# A nanobody against Roseburia acylphosphatase, side chain by side chain

The starting design is a 119-residue nanobody that sits along a strand of acylphosphatase from Roseburia, reaching a helix and the loops nearby. All structures and binding outcomes here come from computation, not measurement.

Target sequence: MSENRKIRVFYQFNGYVQGVGFRYRMSHLAGYFGVTGWVRNEYDGSVQAELQGLPEEIDMIIQRLCQDRYIEICSMDRKELPLDETERGFHVKY

Starting binder sequence: QVQLVESGGGLVQAGGSLRLSCAASGYTSGIVNEGWYRQAPGKERELVAGISVRRGRAYYADSVKGRFTISRDNAKNTVYLQMNSLKPEDTAVYYCAAYAFGPIITQYWGQGTQVTVSS

Here is the predicted structure of the unmutated complex.
């Protein structure tokens, strides 16, 4: 049942998102909710991520990041992706 | 629901200035960031500038840094884009966008306003 409601989304986050604990906070929250995927800093100063799980849990992760003391998300780009049925865990990528 | 209405587009000569406005209405208390995107013919839509609502921090694409300024009037729920030193390559349809929290995060878009910069 919950597997049939899973989505996979790509996000690019722009703003004050590097050097502020963004990747580690997202990884911690993803582990808490059981959301799988990855997060990576990009050379242009943005952060990219893919998140797979229940839509409401993915949205809670984003909401918690927007409420962080040091993170400032000035814009977000979102794209839905096909599920990766084999994915396990959430990883911080280089 | 949030509705976004852009205004201020038009034709301007290179080196000139325009000020775009984006008025938000509806349930605006959930908006977390607002910004401007643009799309030129044959190109993908690109971010121009964004602003976080909580602290008013601005972010700019490299191609517009130093020429464009984003700002927000909280009392009017309106975001502005002051565009100075305009170049022909700034010609595009400019879209206002906002992300808002509710039961789910939703992105809202305006209808777009044409900016044309002539040589």
């Amino acid at each position: 049942m919950s597997e049939n409601r899973k989505i996979r989304v790509f996000y690019q986050f722009n703003g004050y998102v590097q050097g502020v604990g963004f990747r580690y906070r997202m990884s911690h929250l993803a582990g808490y909710f059981g959301v799988t995927g990855w997060v990576r800093n990009e050379y242009d100063g943005s952060v990219q991520a893919e998140l797979q799980g229940l839509p409401e849990e993915i949205d809670m992760i984003i909401q918690r990041l927007c409420q962080d003391r040091y993170i400032e998300i000035c814009s977000m780009d979102r794209k839905e992706l096909p599920l990766d049925e084999t994915e396990r865990g959430f990883h911080v990528k280089y | 629901q949030v509705q976004l209405v852009e205004s201020g587009g038009g034709l301007v000569q290179a080196g000139g200035s325009l000020r775009l406005s984006c008025a938000a209405s509806g349930y605006t208390s959930g908006i977390v960031n607002e910004g401007w995107y643009r799309q030129a013919p044959g190109k993908e839509r690109e971010l121009v500038a964004g602003i976080s609502v909580r602290r008013g921090r601005a972010y700019y694409a490299d191609s517009v840094k130093g020429r464009f300024t984003i700002s927000r009037d909280n009392a009017k729920n309106t975001v502005y884009l002051q565009m100075n030193s305009l170049k022909p390559e700034d010609t595009a349809v400019y879209y206002c966008a906002a992300y808002a929290f509710g039961p789910i995060i939703t992105q809202y878009w305006g209808q777009g306003t044409q900016v044309t910069v002539s040589s």

Numbering runs sequentially along each chain rather than following an antibody scheme. The binder's N33 in CDR1, framework residues Y37 and L47, and Y99 in CDR3 line the target strand from I73 to D77. CDR2 gathers around the target's E72 and reaches Y16, while CDR3 also meets the helix at D59, I62, Q63 and C66.

Each variant is built on the baseline, the best design so far, and compared with it.

## The strand and the neighboring helix

The first mutation is N33E. The binder's N33 hydrogen-bonds to the backbone of the target's I73 and rests against C74. Once N33E is made, the binder is predicted to grip the target more loosely than the baseline does. Glutamate reaches along C74, S75 and M76 and bonds to the M76 backbone, but gives up the I73 bond. The shorter, neutral amide probably suits this spot better, and N33 stays.

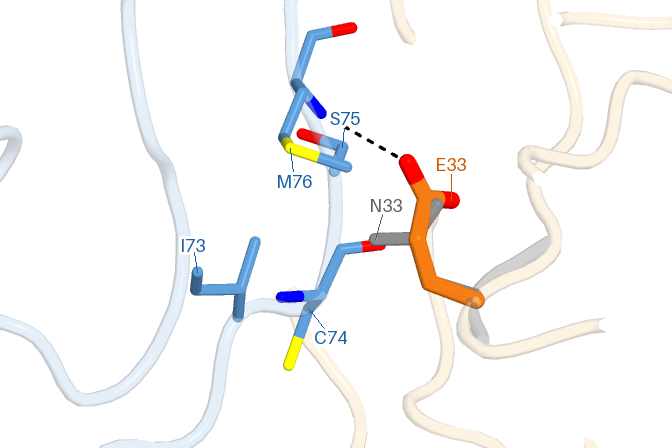
N33E beside target residues I73 to M76, with the old side chain in gray, the new one in orange and the target in blue. The close-ups each come from a single predicted structure, whose polar contacts are dashed; the description keeps to bonds found in a majority of the models.

Q107K changes a CDR3 glutamine that only grazes the target's M76. The forecast for Q107K: binding up on the baseline. Lysine hydrogen-bonds to the M76 backbone and forms a salt bridge with D77. A long, positive side chain seems well matched to this acidic stretch of strand, and K107 joins the baseline.

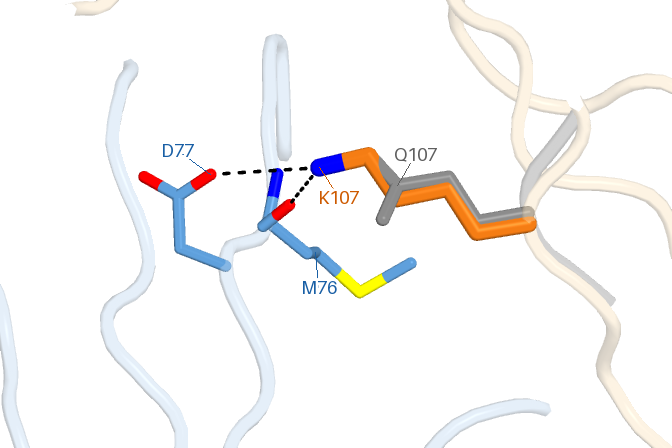
Q107K with the target's M76 and D77.

Next is I105P, also in CDR3. The isoleucine lies against the target's D59 and I62 and bonds to D59 through its own backbone. With proline in place, the modelled interaction is strengthened. Proline still touches D59 but loses the bond and the I62 contact, so the local contacts don't explain the gain. It may steady the loop, and new hydrogen bonds do appear between CDR2 and the target's I71 and Y16. P105 is carried forward.

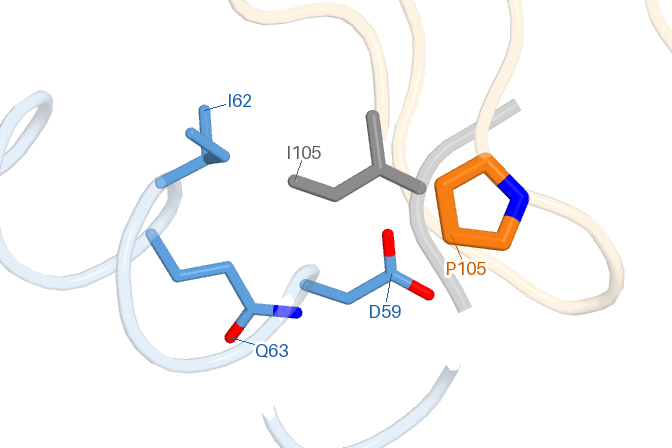
I105P near the target's D59, I62 and Q63.

## Around E72 and the adjoining strand

S52N alters a CDR2 serine that touches and hydrogen-bonds to the target's E72. Introduced into the binder, it gives a lower predicted affinity. Asparagine stays against E72 but bonds to the I73 backbone instead. The binder's R57 gains a salt bridge with E72, while R54 and R55 lose bonds to the target backbone at Q67 and D68. The larger side chain may unsettle its neighbors, so serine remains.

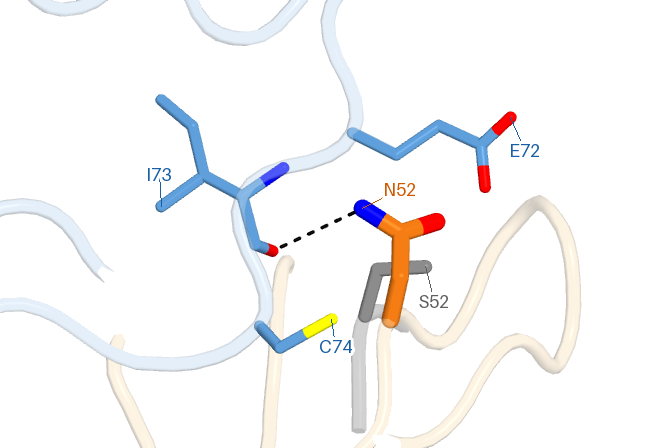
S52N with the target's E72, I73 and C74.

N33H returns to the CDR1 asparagine, which now touches the target's C74 and S75 as well as bonding to the I73 backbone. With this change, the binder is expected to hold the target far more loosely. Histidine spreads across I73 to M76 and bonds to the C74 backbone, but the I73 bond goes, as does a backbone pairing between the binder's I51 and C74. The ring probably crowds the strand. Both replacements for N33 touch more of the target yet fare worse, and N33 is kept.

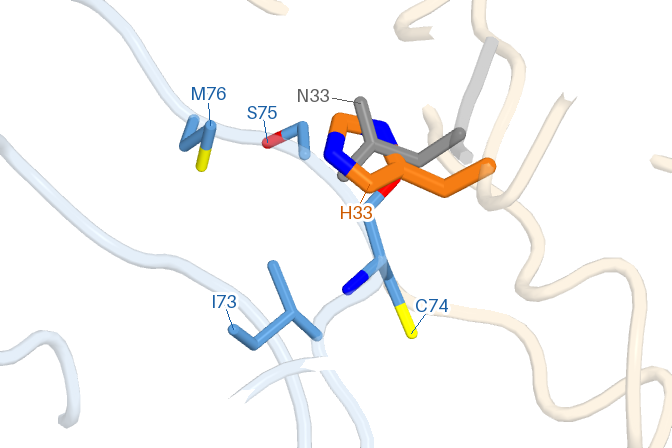
N33H alongside the target strand from I73 to M76.

R55Y replaces a CDR2 arginine that forms a salt bridge with the target's E72 and bonds to the backbone of D68, R69 and I71. The prediction for R55Y: binding sharply down. Tyrosine merely leans on E72. It has no positive charge and cannot reproduce arginine's fan of hydrogen-bond donors, which likely accounts for the drop. The baseline keeps R55.

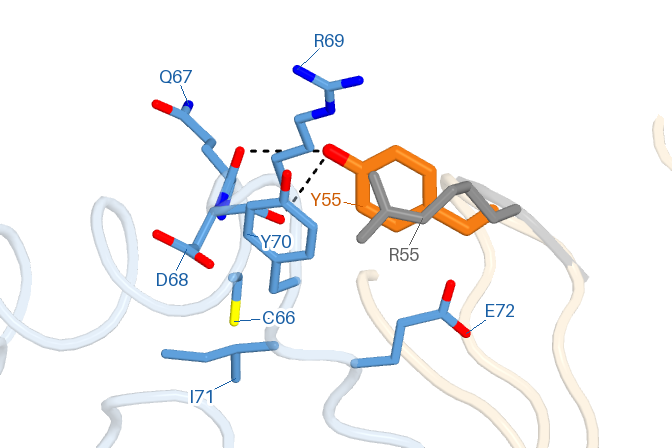
R55Y and the target segment from C66 to E72.

## The M76 patch and the C74 backbone

Y99F removes the hydroxyl from a CDR3 tyrosine that lies against the target's M76 and R78. Once it is made, the computed interaction is stronger. Phenylalanine keeps those contacts and adds the target's Y11, while the binder's Y37 switches its hydrogen bond from D77 to S75. A plain aromatic ring seems to settle better into this largely nonpolar patch. F99 enters the baseline.

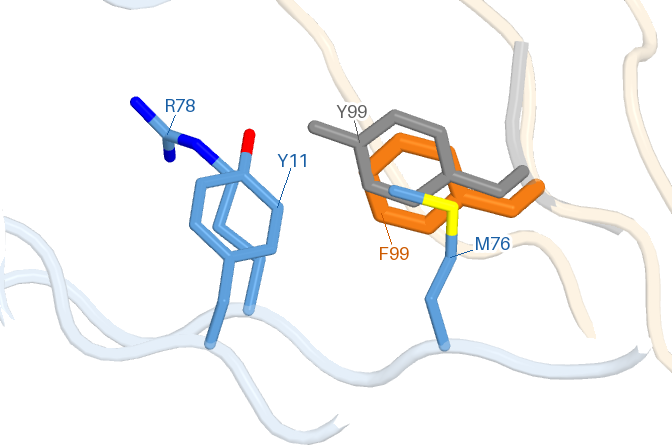
Y99F among the target's Y11, M76 and R78.

I51V shortens a CDR2 residue whose backbone pairs with that of the target's C74. The resulting affinity is predicted to be weaker. Valine preserves the pairing, so the direct contact offers no explanation. The isoleucine side chain may help support the loop from within the nanobody, and it is retained.

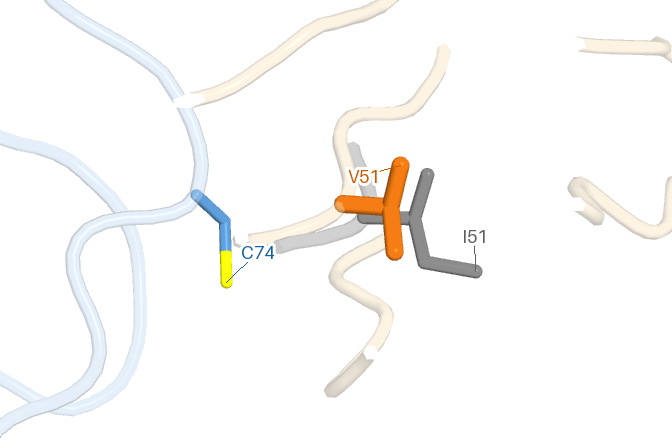
I51V next to the target's C74.

## CDR3 and CDR2

I104G strips the side chain from a CDR3 residue that has no steady contact with the target. After I104G, the binder should grip about as tightly as the baseline, according to the prediction. Glycine makes no lasting contact either, suggesting that this side chain contributes little to the interface. The baseline stays as it is.

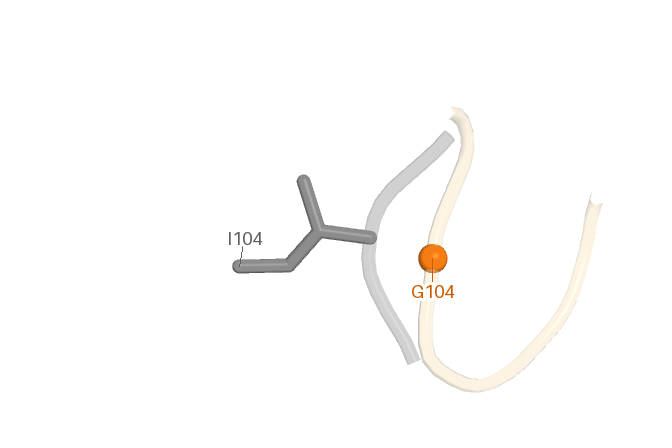
I104G, with no target residue near enough to be drawn.

F99V swaps out the ring that spans the target's Y11, M76 and R78. For F99V, modelled binding is far down. Valine reaches only M76. Taken with the tyrosine result, this suggests that the position needs size and reach as well as hydrophobicity. F99 stays.

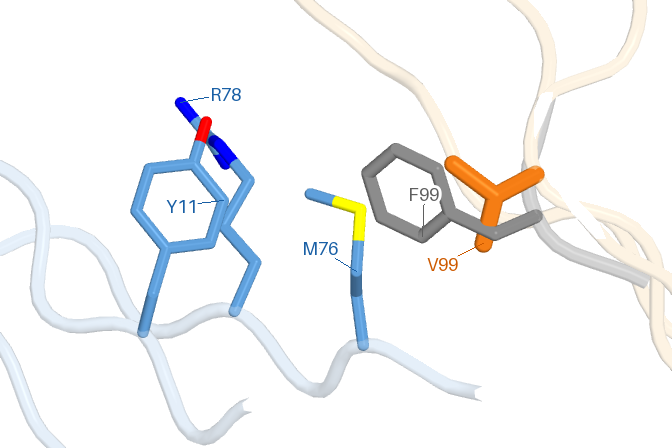
F99V with the target's Y11, M76 and R78.

R54K keeps the charge of a CDR2 arginine that lies along the target's Q67 and hydrogen-bonds to its backbone. With lysine here, the predicted interaction is weakened. Lysine bonds to the C66 backbone but leaves Q67. Charge alone appears insufficient, perhaps because arginine's broad, flat tip covers the end of the helix better. R54 remains.

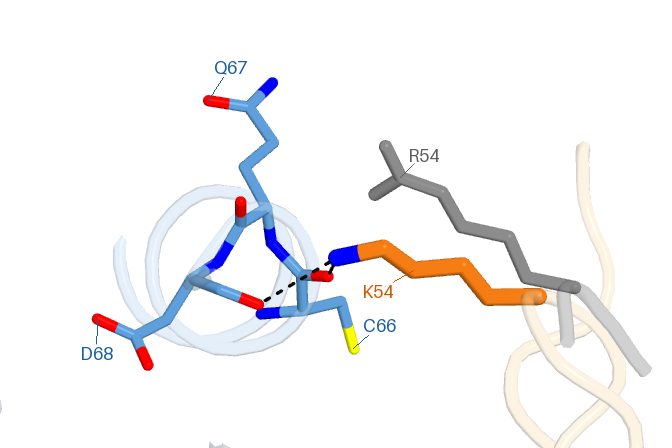
R54K near the target's C66, Q67 and D68.

A58L enlarges a CDR2 alanine whose backbone hydrogen-bonds to the target's Y16. In the binder, this mutation gives a much poorer expected affinity. Leucine only brushes Y16 and C74, and the backbone bond disappears, as does the bond from the binder's R54 to Q67. The added bulk probably displaces CDR2, so the baseline keeps alanine.

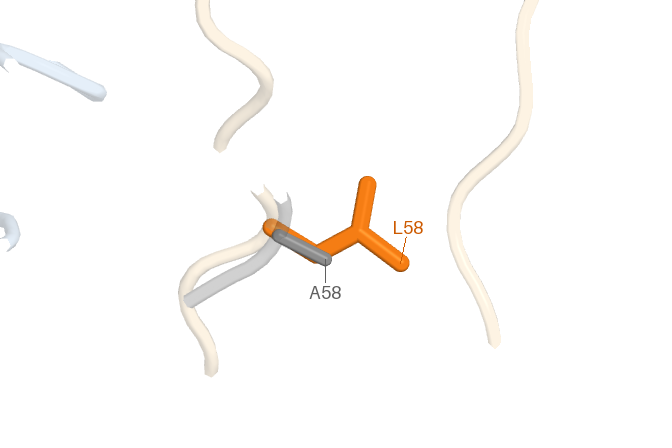
A58L, with no target residue close enough to appear.

## The strand from C74 to R78

K107E reverses the charge of the binder lysine that bonds to the target's M76 backbone and pairs with D77. Once it is made, the binder is predicted to grip far more loosely. Glutamate loses both interactions and has just a glancing contact with R78. The binder's N33 also loses its bond to I73. Repulsion from D77 is the likely cause, and K107 is kept.

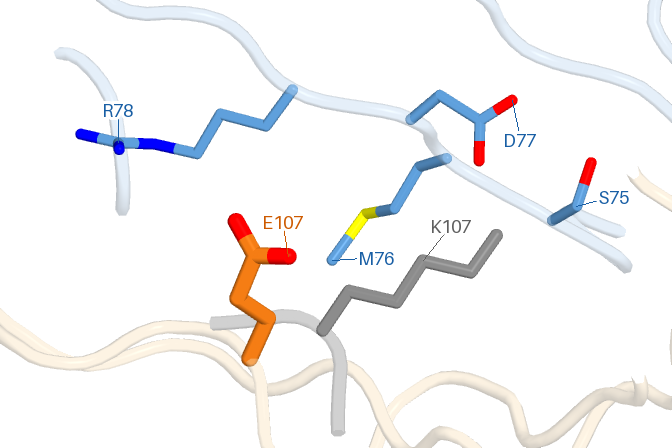
K107E beside the target strand from S75 to R78.

E34V changes a CDR1 glutamate that scarcely reaches the target's C74. The computed result for E34V: binding flat against the baseline. Valine is just as marginal at C74. The target seems indifferent to this exchange of an acidic side chain for a hydrophobic one, and it is not adopted.

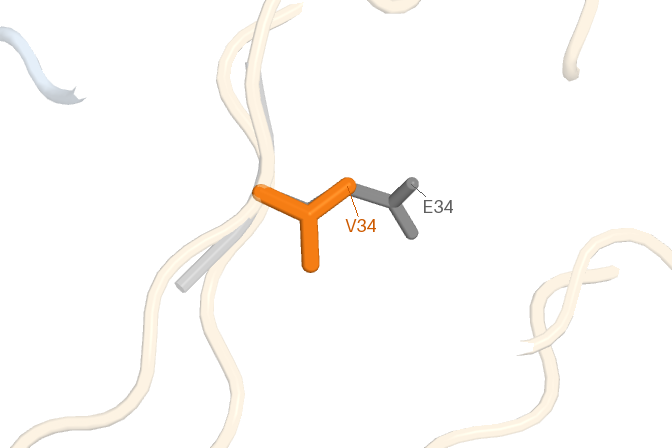
E34V, with no target residue within drawing range.

K107Q puts the original glutamine back in place of the lysine that engages the target's M76 and D77. The modelled interaction is undermined. Glutamine only skims those residues, with neither the backbone bond nor the salt bridge. Positive, neutral and negative side chains thus fall in the order one would expect opposite an aspartate. Lysine stays.

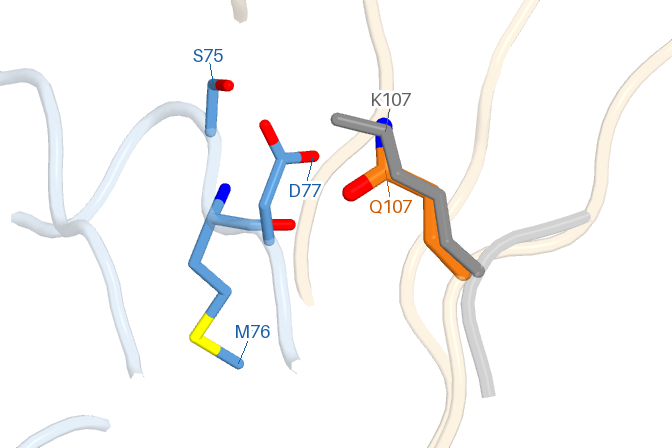
K107Q with the target's S75, M76 and D77.

## The helix and the loop after it

F101I replaces a CDR3 ring that rests on the target helix at D59, I62 and Q63. Introduced into the binder, it gives an improved predicted affinity. Isoleucine keeps Q63 and picks up M76, and the backbone of the binder's G102 now hydrogen-bonds to D59. The smaller, branched side chain may fit between helix and strand and let the loop reseat. I101 becomes part of the baseline.

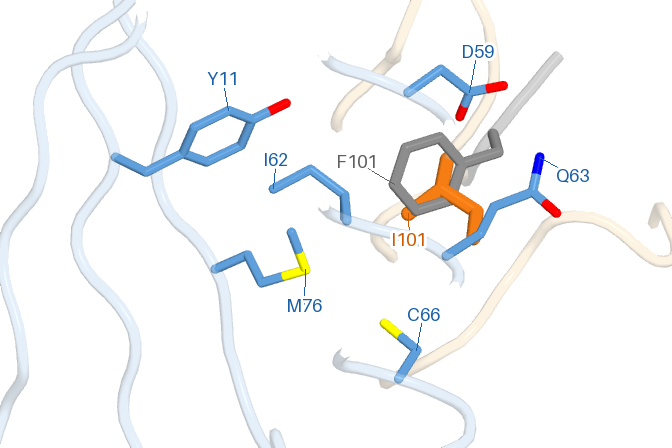
F101I among the target's Y11, D59, I62, Q63, C66 and M76.

R55N shortens the binder arginine that bonds to the target's D68 and R69 backbone and forms a salt bridge with E72. With asparagine there, the binder is expected to hold on much more weakly. Asparagine manages a hydrogen bond to E72 but none to the loop backbone. The binder's R54 takes up a salt bridge with E72, at the cost of its contacts with C66 and Q67. As with tyrosine, arginine's combination of reach, charge and donors seems hard to replace, and R55 stays.

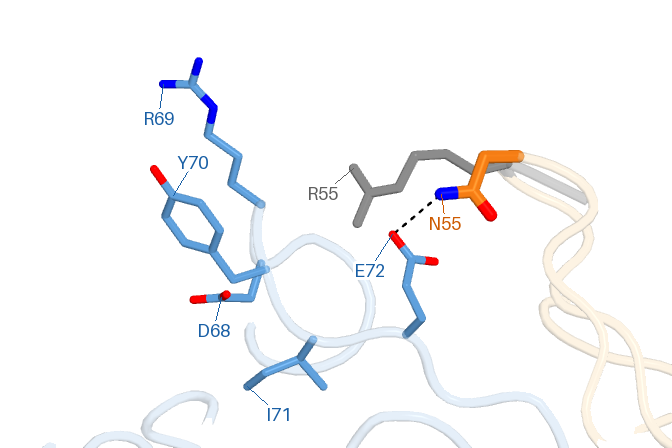
R55N and the target loop from D68 to E72.

## What this target wants

The best design overall carries Y99F/F101I/I105P/Q107K, all in CDR3. It is predicted to bind far better than the starting design, and its modelled interface is a confident one.

Final binder sequence: QVQLVESGGGLVQAGGSLRLSCAASGYTSGIVNEGWYRQAPGKERELVAGISVRRGRAYYADSVKGRFTISRDNAKNTVYLQMNSLKPEDTAVYYCAAFAIGPIPTKYWGQGTQVTVSS

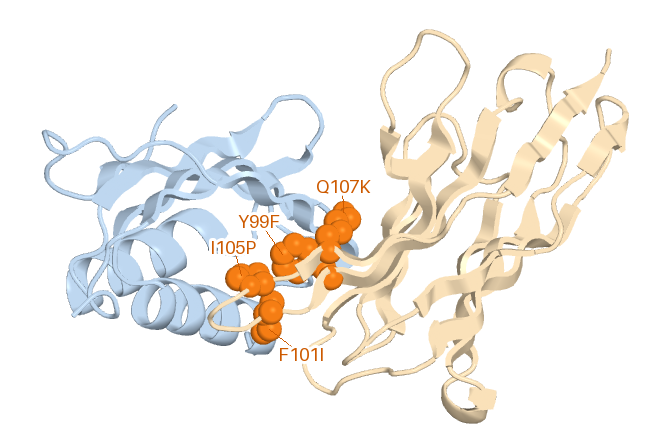
The final complex, with the target in pale blue, the binder in pale orange and the side chains that differ from the start as orange spheres.

The predictions favor positive side chains opposite the target's acidic residues: the binder's R55 at E72 and the preceding loop backbone, and K107 at D77. At binder position 54, they prefer arginine to lysine against the end of the helix.

Around the target's M76, they favor nonpolar side chains of the appropriate size, with phenylalanine at binder position 99 reaching Y11 and R78, and isoleucine at 101 bridging to Q63. Proline is preferred at 105 and isoleucine at 51, for reasons the direct contacts leave open.

Where the binder hugs the target, compact residues do best: N33 at the I73 backbone, S52 at E72 and A58 at Y16. Positions 34 and 104 tolerate the changes tried without gain. The predictions argue against extra bulk at 33, 52 or 58, a small side chain at 99, giving up the arginine at 55, and above all at 107, an acid facing the target's D77.